# Minibinder replacements against a pyrroline-5-carboxylate reductase domain protein

The target was the pyrroline-5-carboxylate reductase catalytic N-terminal domain-containing protein from Rhizobiaceae.

Target sequence: MKYSIIGSGAIGSAIARHFAKANISVSVANTRGPESLNPLADQLGPAIAPSDLTSALQADVVILAVPFDAVKDVLQGGSHWAGRVIVDATNAIDFKTFGPADLGGLPSSAVVAKFAPHASIVKGFNHILARILSRDADDGRGYGRRTLFVSGDHPQANQIVIQLMERLGFAAIDLGRLEEGGLLQQYGGALTSHSFVLQEMKGTGMADWDIVEH

Starting minibinder sequence: MEKKKVRLRLDPEDLSGYSFKLTPIKDDDDDLYELTQYDKDGNLINSTRIKIKSSKGNEKFSLDIDKPKK

In silico complex, binder last:
Amino acid sequence: MKYSIIGSGAIGSAIARHFAKANISVSVANTRGPESLNPLADQLGPAIAPSDLTSALQADVVILAVPFDAVKDVLQGGSHWAGRVIVDATNAIDFKTFGPADLGGLPSSAVVAKFAPHASIVKGFNHILARILSRDADDGRGYGRRTLFVSGDHPQANQIVIQLMERLGFAAIDLGRLEEGGLLQQYGGALTSHSFVLQEMKGTGMADWDIVEH
Amino acid sequence: MEKKKVRLRLDPEDLSGYSFKLTPIKDDDDDLYELTQYDKDGNLINSTRIKIKSSKGNEKFSLDIDKPKK
Repeated sequence: MKYSIIGSGAIGSAIARHFAKANISVSVANTRGPESLNPLADQLGPAIAPSDLTSALQADVVILAVPFDAVKDVLQGGSHWAGRVIVDATNAIDFKTFGPADLGGLPSSAVVAKFAPHASIVKGFNHILARILSRDADDGRGYGRRTLFVSGDHPQANQIVIQLMERLGFAAIDLGRLEEGGLLQQYGGALTSHSFVLQEMKGTGMADWDIVEH
Repeated sequence: MEKKKVRLRLDPEDLSGYSFKLTPIKDDDDDLYELTQYDKDGNLINSTRIKIKSSKGNEKFSLDIDKPKK
């Protein structure tokens, strides 16, 4: 499965770092051209492959880490999206208020989907600050793994992104559809900027009294 | 069926003072929870229902949520 990251700002670079640490190959592209990414590739090592935008947009899983207002122009460079996954790591911010952008009641990833017909859109990597995202997912403090959320209207695509996030060392939680958990995960939702950790309980830790286990 | 329990909480180094509580909703065997959010003073500021599925597809969350900090 081929992976790409579109955008080399703070979020895109944070995600690339995790690919490099996991030794999972990823193409990285921006609008300035692949030579502009040589310093990032030198820093992170051979898992990071600088790429032109057109080639990166042909990956099986495309991680979209550009400013939200750049999404339309970036996705116009791609085609034949059926069977491919776009991970929407963007945040729709109104920079006059720093609140969520007015999208006419639509989830922000539903707006992204309009520019990539037939792609499976999955919101991911978006909800915490880049400096928090870039930290080791399990940093040895004993708190467990940093937790990422996934939401989208294609359950199989959600699962693909969850498995990637687990390979990158994160815990990953499926929040269901964009109009369900996606509204919590998108910029302005209840999860915005809150970093969670998830720890497997050892042995016979008492279950919460309202959980049924079978 | 494997029984795995996981603790989900805010990173202890998060100094926002906010806290969250996940309460399972007793509804057959759905992975349905009520997510409540509290501000730094312990006031409830958000409550909504969410479905949470294990990343492995065969786990139920055992949710030990930190109490609101004083």

Every structure and binding outcome here came from computation rather than from experiment.

## 1. p.Ser55Ala

Ser55, in a binder loop, hydrogen-bonded to and lay against target Glu166, while its backbone bonded to target Gln159. Placed in the starting design, which served as the first reference, p.Ser55Ala left predicted binding about where it was.

Ala55 still touched target Glu166 and traded the old hydrogen bonds for a backbone bond with target Ala172, so the hydroxyl appeared dispensable. The reference did not change.

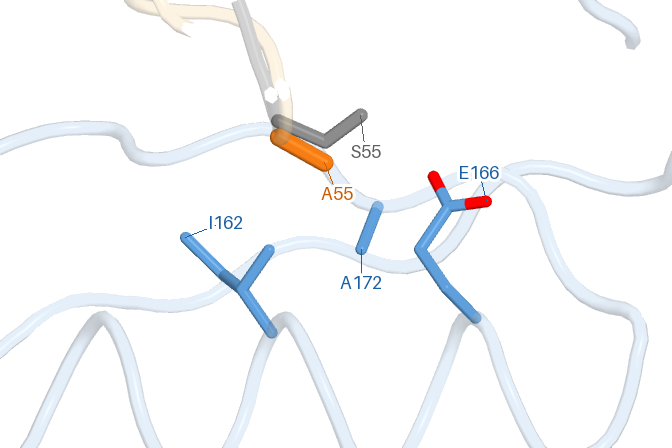
The p.Ser55Ala site, with the old side chain in gray, the new one in orange, and target Ile162, Glu166 and Ala172 in blue. These views use one predicted model apiece and draw its polar contacts as dashes; a bond that most other predictions lack is treated as absent in the text.

## 2. p.Asp14Met/p.Leu35Met/p.Lys60Asn/p.Leu63Lys

Binder Asp14 only grazed target His194 and Ser195, as Leu35 did target Leu184 and Leu191, and Leu63 did target Ile211. Binder Lys60 had no consistent partner. Predicted affinity with these four replacements was compromised.

The model could not place this design reliably, and it was dropped. No single replacement could be blamed, but light contact evidently did not guarantee that a position was free to change.

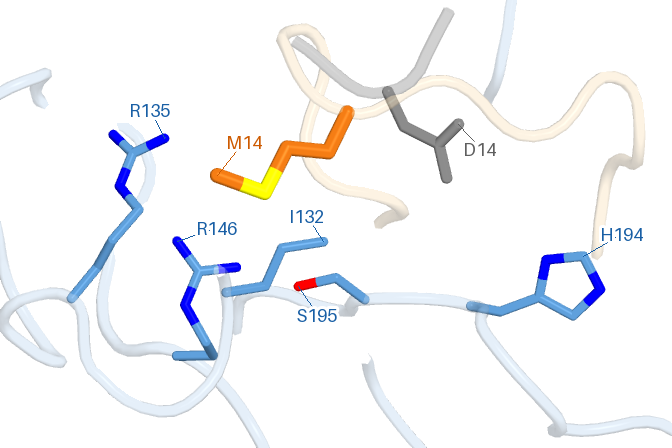
The p.Asp14Met site with target Ile132, Arg135, Arg146, His194 and Ser195.

## 3. p.Phe20Glu/p.Asp64Ile

Phe20, on the binder's second strand, rested against target His194 and Phe196, whereas binder loop residue Asp64 made no lasting contact. With this pair of replacements, predicted binding suffered badly.

No dependable complex emerged. A carboxylate is costly to strip of water and cannot reproduce ring-to-ring packing, which made Glu20 the likelier cause, although the design did not separate the two changes.

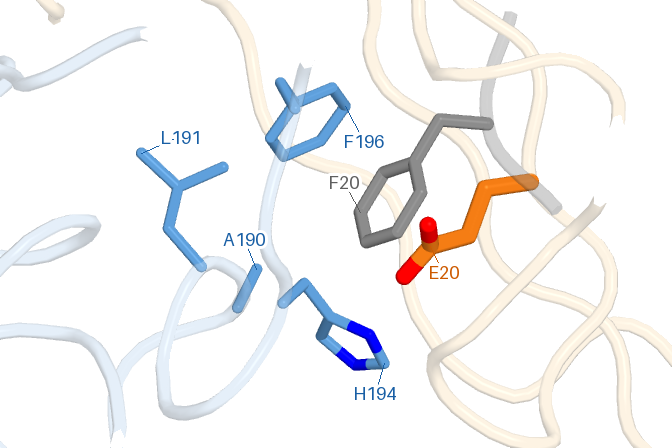
The p.Phe20Glu replacement, overlaid on the reference pose beside target Ala190, Leu191, His194 and Phe196.

## 4. p.Asp64Glu

This replacement lengthened binder Asp64, which had no regular target partner, while keeping its charge. Once it was introduced, the design became a weaker binder in the prediction.

Glu64 brushed target Asp210 and Val212. Repulsion between the two acids may have contributed, but the approach was marginal and other contacts were gained, so the structure did not really explain the loss.

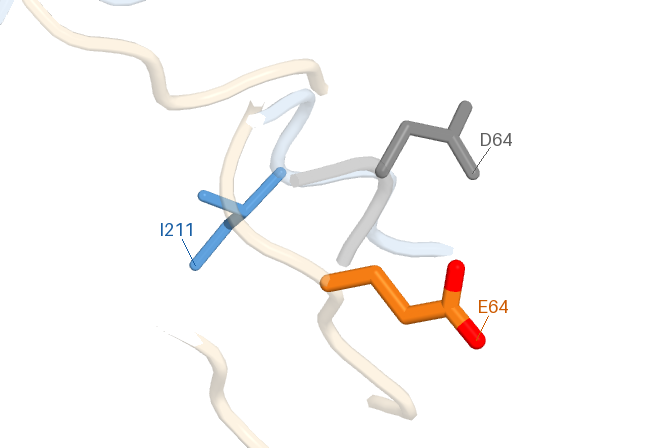
The p.Asp64Glu site near target Ile211, with the old binder superimposed on the new pose.

## 5. p.Phe20Met/p.Phe61Met

Binder Phe20 sat against target His194 and Phe196, and Phe61, on the binder's fifth strand, against target Ile173 and Leu198. With methionine at both positions, modelled affinity moved downward.

The binder shifted. Met20 kept both partners and added target Leu191, while Met61 retained only target Ile173. Flexible chains probably filled these sites less well than flat, rigid rings, despite being hydrophobic too.

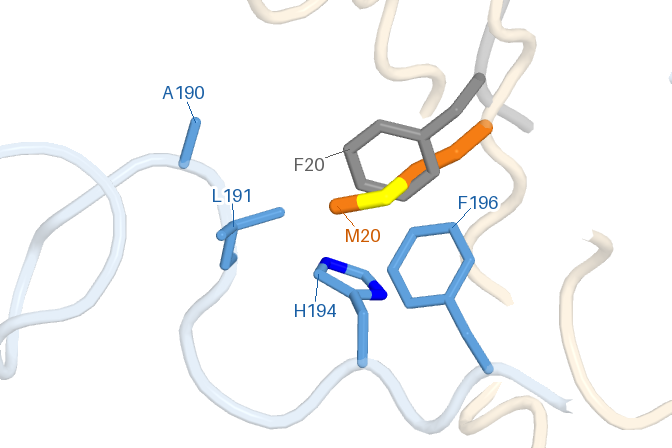
The p.Phe20Met site among target Ala190, Leu191, His194 and Phe196.

## 6. p.Tyr18Phe/p.Phe20Gln

Binder Tyr18, in a loop, shared target His194 with binder Phe20, which also met target Phe196. Placed in the reference, these replacements shifted predicted binding very unfavorably.

The bound arrangement was too uncertain to interpret. Exchanging the ring at position 20 for a polar amide seemed the more disruptive change, though losing the tyrosine hydroxyl could also have mattered.

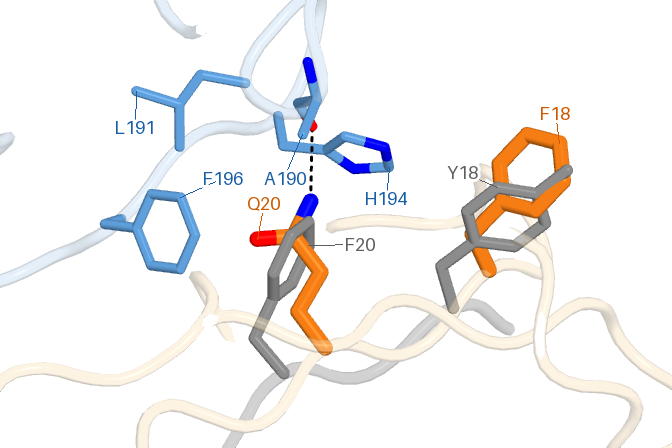
The p.Tyr18Phe/p.Phe20Gln sites with target Ala190, Leu191, His194 and Phe196.

## 7. p.Arg9Gln/p.Asp11Ser/p.Ile50Val/p.Lys53Arg

Binder Arg9, Asp11 and Lys53 paired through their backbones with target Val197, Ser195 and Asp174, respectively. Asp11 also formed salt bridges with target Arg141 and Arg146, and binder Ile50 touched target Leu184. Predicted affinity for this design was essentially unaltered.

The pose moved, yet the backbone pairings survived and Val50 still reached target Leu184. Ser11 lacked the salt bridges but added hydrogen bonding to target Ser195. Backbone bonds accept many side chains, which may explain the tolerance. The starting design remained the reference.

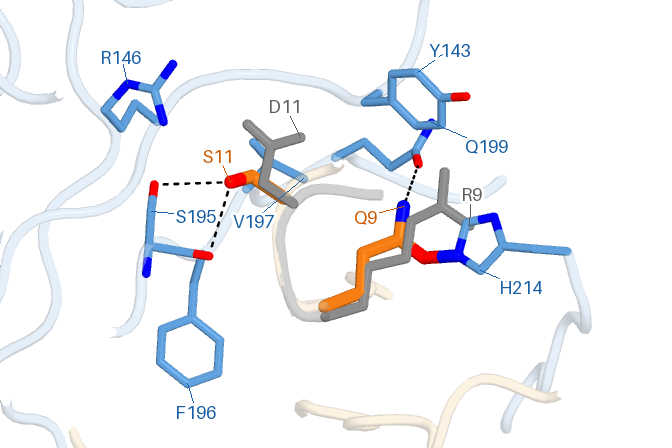
The p.Arg9Gln/p.Asp11Ser sites with target Arg146, Ser195, Val197 and Gln199.

## 8. p.Lys5Asn/p.Phe20Ala/p.Lys60Glu/p.Ser62Lys

Lys5, on the binder's first strand, bonded to the backbones of target Met201 and Gly205 and lay against target Ala207. Binder Phe20 contacted target His194 and Phe196, while binder Lys60 and Ser62 had no stable partners. With all four replaced, computed binding suffered.

In a shifted pose, Asn5 kept only the backbone bond to target Met201, and the other new residues held no contact. Binder Tyr18 also came away from target His194, suggesting that removing the Phe20 ring loosened its surroundings.

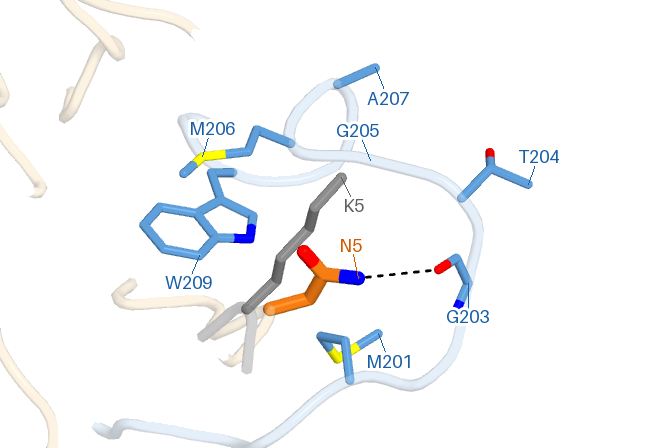
The p.Lys5Asn site beside target Met201, Gly205 and Ala207.

## 9. p.Ser62Gln

Ser62 lay in a binder loop without a persistent target contact. Once glutamine was introduced, the design was predicted to be neither appreciably tighter nor weaker.

The longer side chain reached target Trp209. That contact apparently added little, and the replacement was not kept.

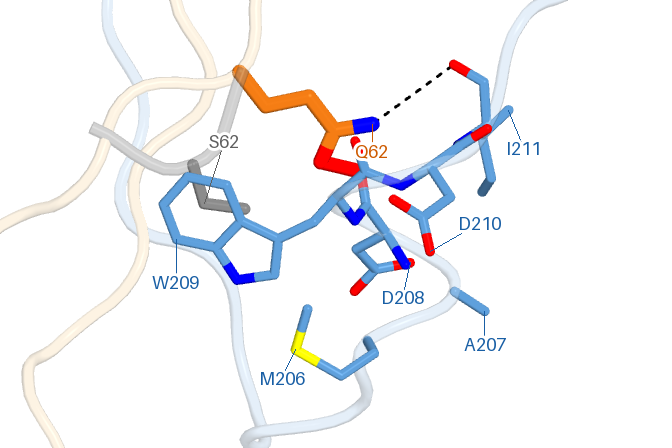
The p.Ser62Gln site near target Asp208, Trp209 and Ile211.

## 10. p.Ser62Ala

Here the same unengaged binder serine lost its hydroxyl. Under p.Ser62Ala, expected affinity hardly moved.

Ala62 leaned on target Ile211. Since a longer and a smaller residue fared alike, position 62 seemed permissive, and the reference again stayed as it was.

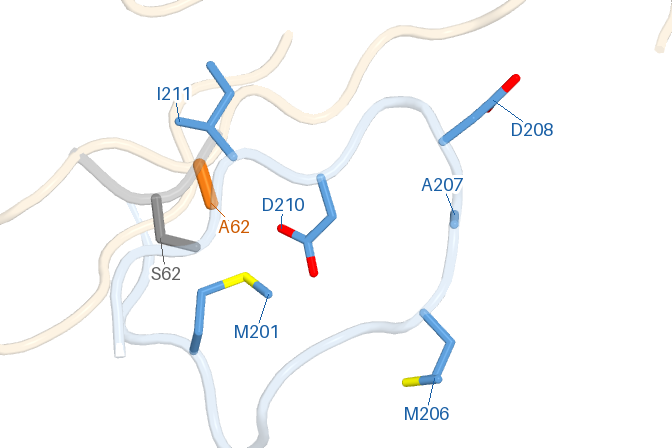
The p.Ser62Ala site near target Met206, Asp210 and Ile211.

## 11. p.Lys5Pro/p.Glu13Asp/p.Lys51Arg/p.Ser55Ala

Binder Lys5 contacted target Met201, Gly205 and Ala207, and binder loop residue Glu13 formed a salt bridge with target Arg141. Binder Lys51 skimmed target Asp174 and Leu175, while Ser55 bonded to target Gln159 and Glu166. Placed in the reference, this set shifted predicted binding favorably, and the design became the new reference.

The pose adjusted. Pro5 nestled against target Met201 and kept the backbone bond, as proline can through its carbonyl. Asp13 paired with target Arg135 as well as Arg141, Arg51 stayed peripheral, and Ala55 touched target Glu166. Binder Ile50 also gained target Leu175.

A stiffer strand and a better placed acid were plausible reasons, but neither was tested alone. Only p.Ser55Ala had been, with little effect.

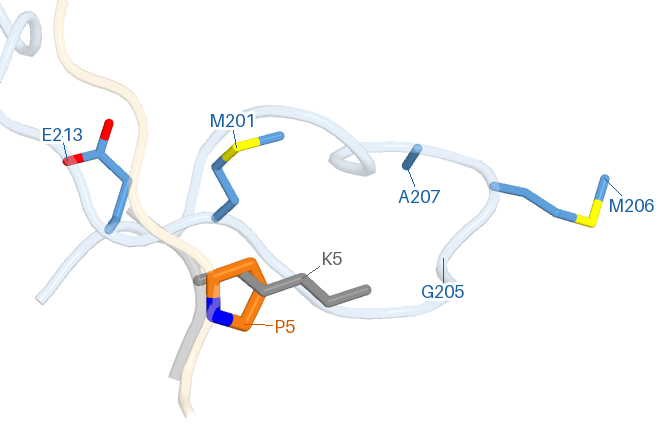
The p.Lys5Pro site with target Met201, Gly205 and Ala207.

## 12. p.Leu10Ile

Leu10, on the binder's first strand, lay against target His194 and Phe196. Predicted affinity with p.Leu10Ile was improved, and the replacement was carried forward.

Ile10 touched only target Phe196. Next door, binder Asp11 gained a hydrogen bond to target Ser195 and contact with target Phe196, but lost its salt bridge to target Arg141. Beta-branched residues favor strand geometry, so isoleucine may have steadied this segment; the mixed contact changes gave no clear answer.

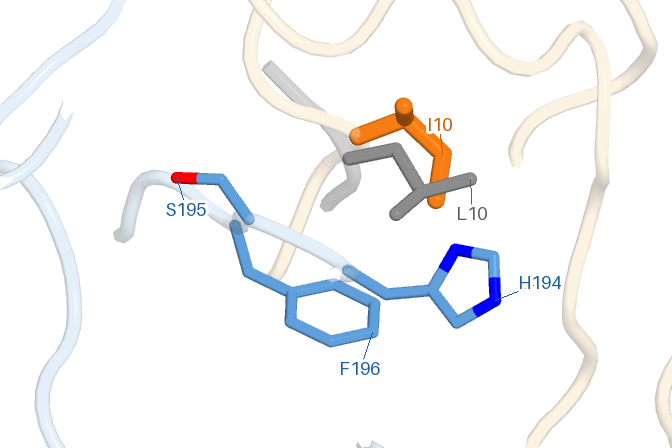
The p.Leu10Ile site against target His194, Ser195 and Phe196.

## 13. p.Phe20Tyr

This replacement added a hydroxyl to the binder ring that met target His194 and Phe196. Modelled binding suffered, and phenylalanine was retained.

Tyr20 preserved the packing and hydrogen-bonded to target His194, while binder Gln37 lost its own bond to that histidine. The hydroxyl may therefore have paid for partial burial with no net gain in hydrogen bonding.

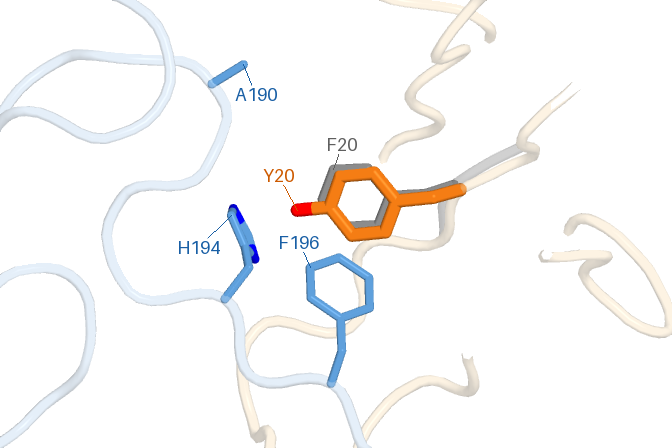
The p.Phe20Tyr site with target Ala190, His194 and Phe196.

## 14. p.Arg7Asn/p.Pro12Phe

Arg7, in the binder's first strand, held target Gln199 through backbone pairing and further hydrogen bonding. Binder Pro12 rested on target Tyr143. Once both replacements were introduced, the design became a much weaker binder by prediction.

There was no trustworthy pose to inspect. Asparagine is a poor strand former, and phenylalanine would add bulk while removing proline's restraint on the loop, so either could have upset this stretch.

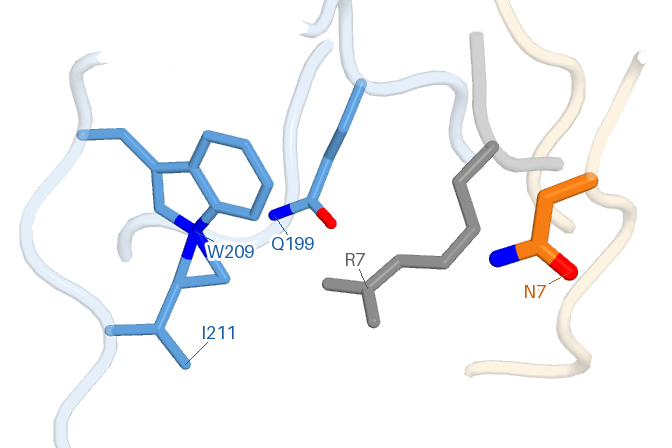
The p.Arg7Asn replacement, overlaid on the reference pose near target Gln199, Trp209 and Ile211.

## 15. p.Ile52Val/p.Lys53Arg

On the binder's fourth strand, Ile52 touched target Ile173, and Lys53 lay against target Asp174 and paired with its backbone. Under these replacements, computed affinity stayed roughly level.

Val52 and Arg53 reproduced those contacts, as might be expected of changes that conserved hydrophobicity and charge. Neither was adopted.

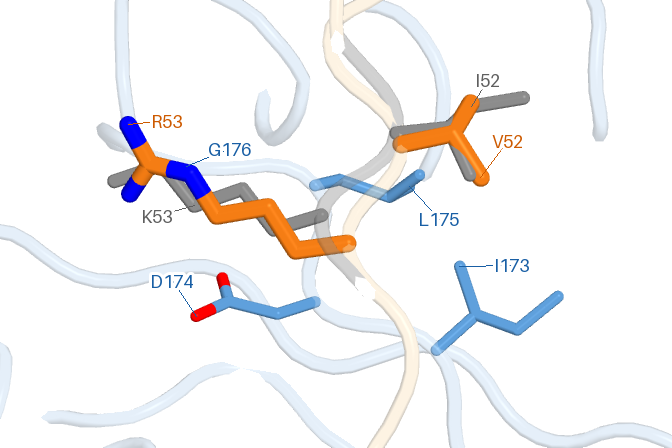
The p.Ile52Val/p.Lys53Arg sites along target Ile173, Asp174, Leu175 and Gly176.

## 16. p.Arg7Asp/p.Asp13Gly/p.Phe20Ile/p.Phe61Ile

Binder Arg7 bonded to target Gln199, and Asp13 by now formed salt bridges with target Arg135, Arg141 and Arg146. Binder Phe20 covered target His194 and Phe196, and Phe61 covered target Ile173 and Leu198. In the reference, these replacements caused a large unfavorable shift in predicted binding.

The model settled on no convincing complex. The design removed an acid facing arginines and both aromatic rings, and put a weak strand former at position 7, so the damage may have had several sources.

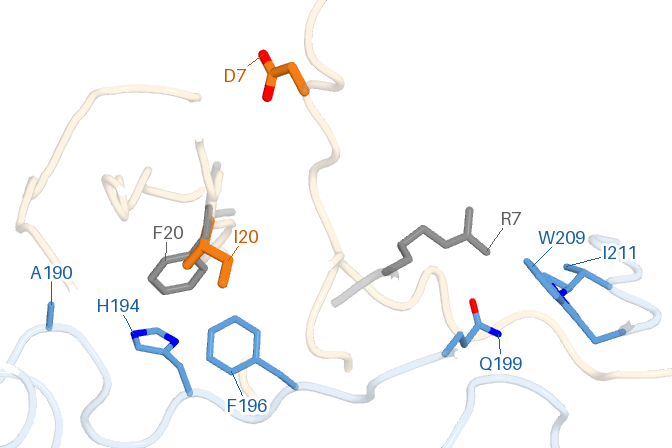
The p.Arg7Asp/p.Phe20Ile replacements, overlaid on the reference pose with target His194, Phe196, Gln199 and Trp209.

## 17. p.Ile52Phe

Binder Ile52, whose packing partner was target Ile173, was exchanged for an aromatic residue. Predicted affinity was improved, making this design the reference.

Phe52 spanned target Phe149, Ile173 and Leu175, and binder Arg51 settled against target Leu175 too. The ring probably filled a hydrophobic patch that isoleucine and valine had only partly covered. The gain came even though binder Gln37 lost its bond to target His194, so that loss alone was unlikely to explain design 13.

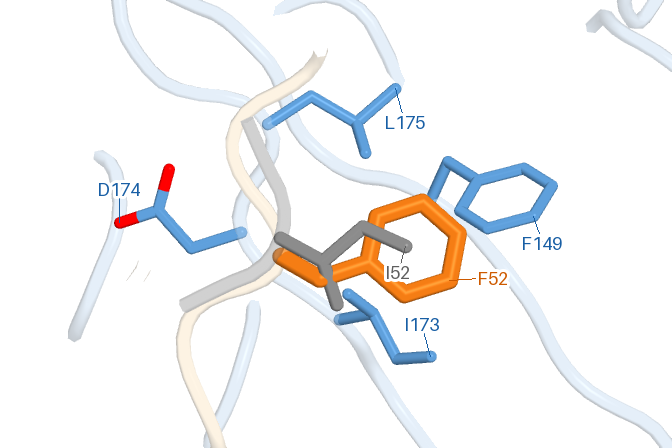
The p.Ile52Phe site with target Phe149, Ile173, Asp174 and Leu175.

## 18. p.Ser16Thr/p.Ile50Ala

Binder loop residue Ser16 hydrogen-bonded to target His194, and Ile50, on the fourth strand, contacted target Leu175 and Leu184. With these replacements, modelled binding improved, and both were kept.

Thr16 retained the hydrogen bond and added packing against the histidine. Ala50 scarcely reached target Leu184, and binder Thr48 lost it, but binder Leu35 and Phe52 now met target Leu191. Threonine's extra methyl may have helped, or the smaller alanine may have let its neighbors sit closer; the design did not distinguish these explanations.

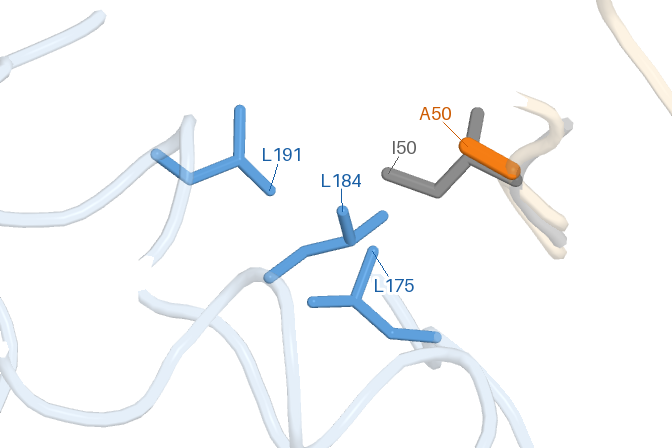
The p.Ile50Ala site near target Leu175, Leu184 and Leu191.

## The final design and what the predictions favored

Design 18 was the best overall, with a confidently modelled interface and far better predicted binding than the start. It carried p.Lys5Pro/p.Leu10Ile/p.Glu13Asp/p.Ser16Thr/p.Ile50Ala/p.Lys51Arg/p.Ile52Phe/p.Ser55Ala.

Final sequence: MEKKPVRLRIDPDDLTGYSFKLTPIKDDDDDLYELTQYDKDGNLINSTRARFKSAKGNEKFSLDIDKPKK

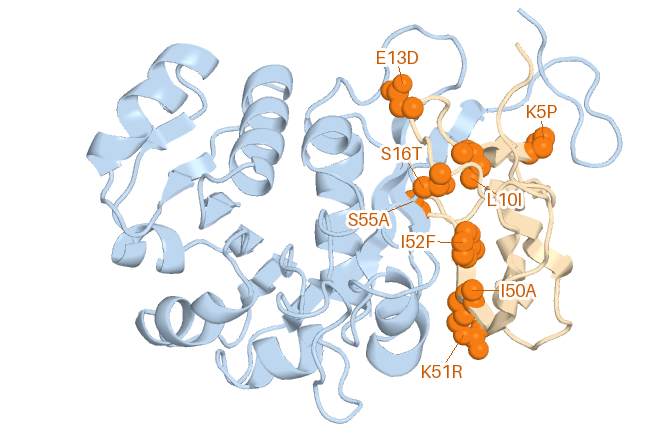
The whole final complex, with the target in pale blue, the binder in pale orange and side chains that differ from the start as orange spheres.

The predictions favored a binder built on backbone pairing, with binder positions 5, 7, 9 and 11 running along target Met201, Gln199, Val197 and Ser195, and position 53 meeting target Asp174. Hydrophobic binder residues Val6, Leu8 and Ile10 supported that pairing, and isoleucine outperformed leucine at position 10 in a direct comparison.

Aromatic packing was the other main preference. The models favored phenylalanine at binder position 20 against target His194 and Phe196, and at position 52 against target Phe149, Ile173, Leu175 and Leu191. Binder Phe61, over target Ile173 and Leu198, also looked worth keeping, though it was only ever changed alongside Phe20.

Acids at binder positions 11 and 13 complemented target Arg135, Arg141 and Arg146, although serine at 11 was tolerated in one combination. Binder Pro5, Asp13, Thr16, Ala50 and Arg51 were favored only as members of groups, and positions 55 and 62 accepted the single replacements tried.

Above all, the predictions argued against replacing binder Phe20, since every design that did so fared worse, even with tyrosine. They also disfavored glutamate at binder position 64, and combinations that put asparagine or aspartate at position 7 while altering Pro12 or Asp13 in the binder loop that followed.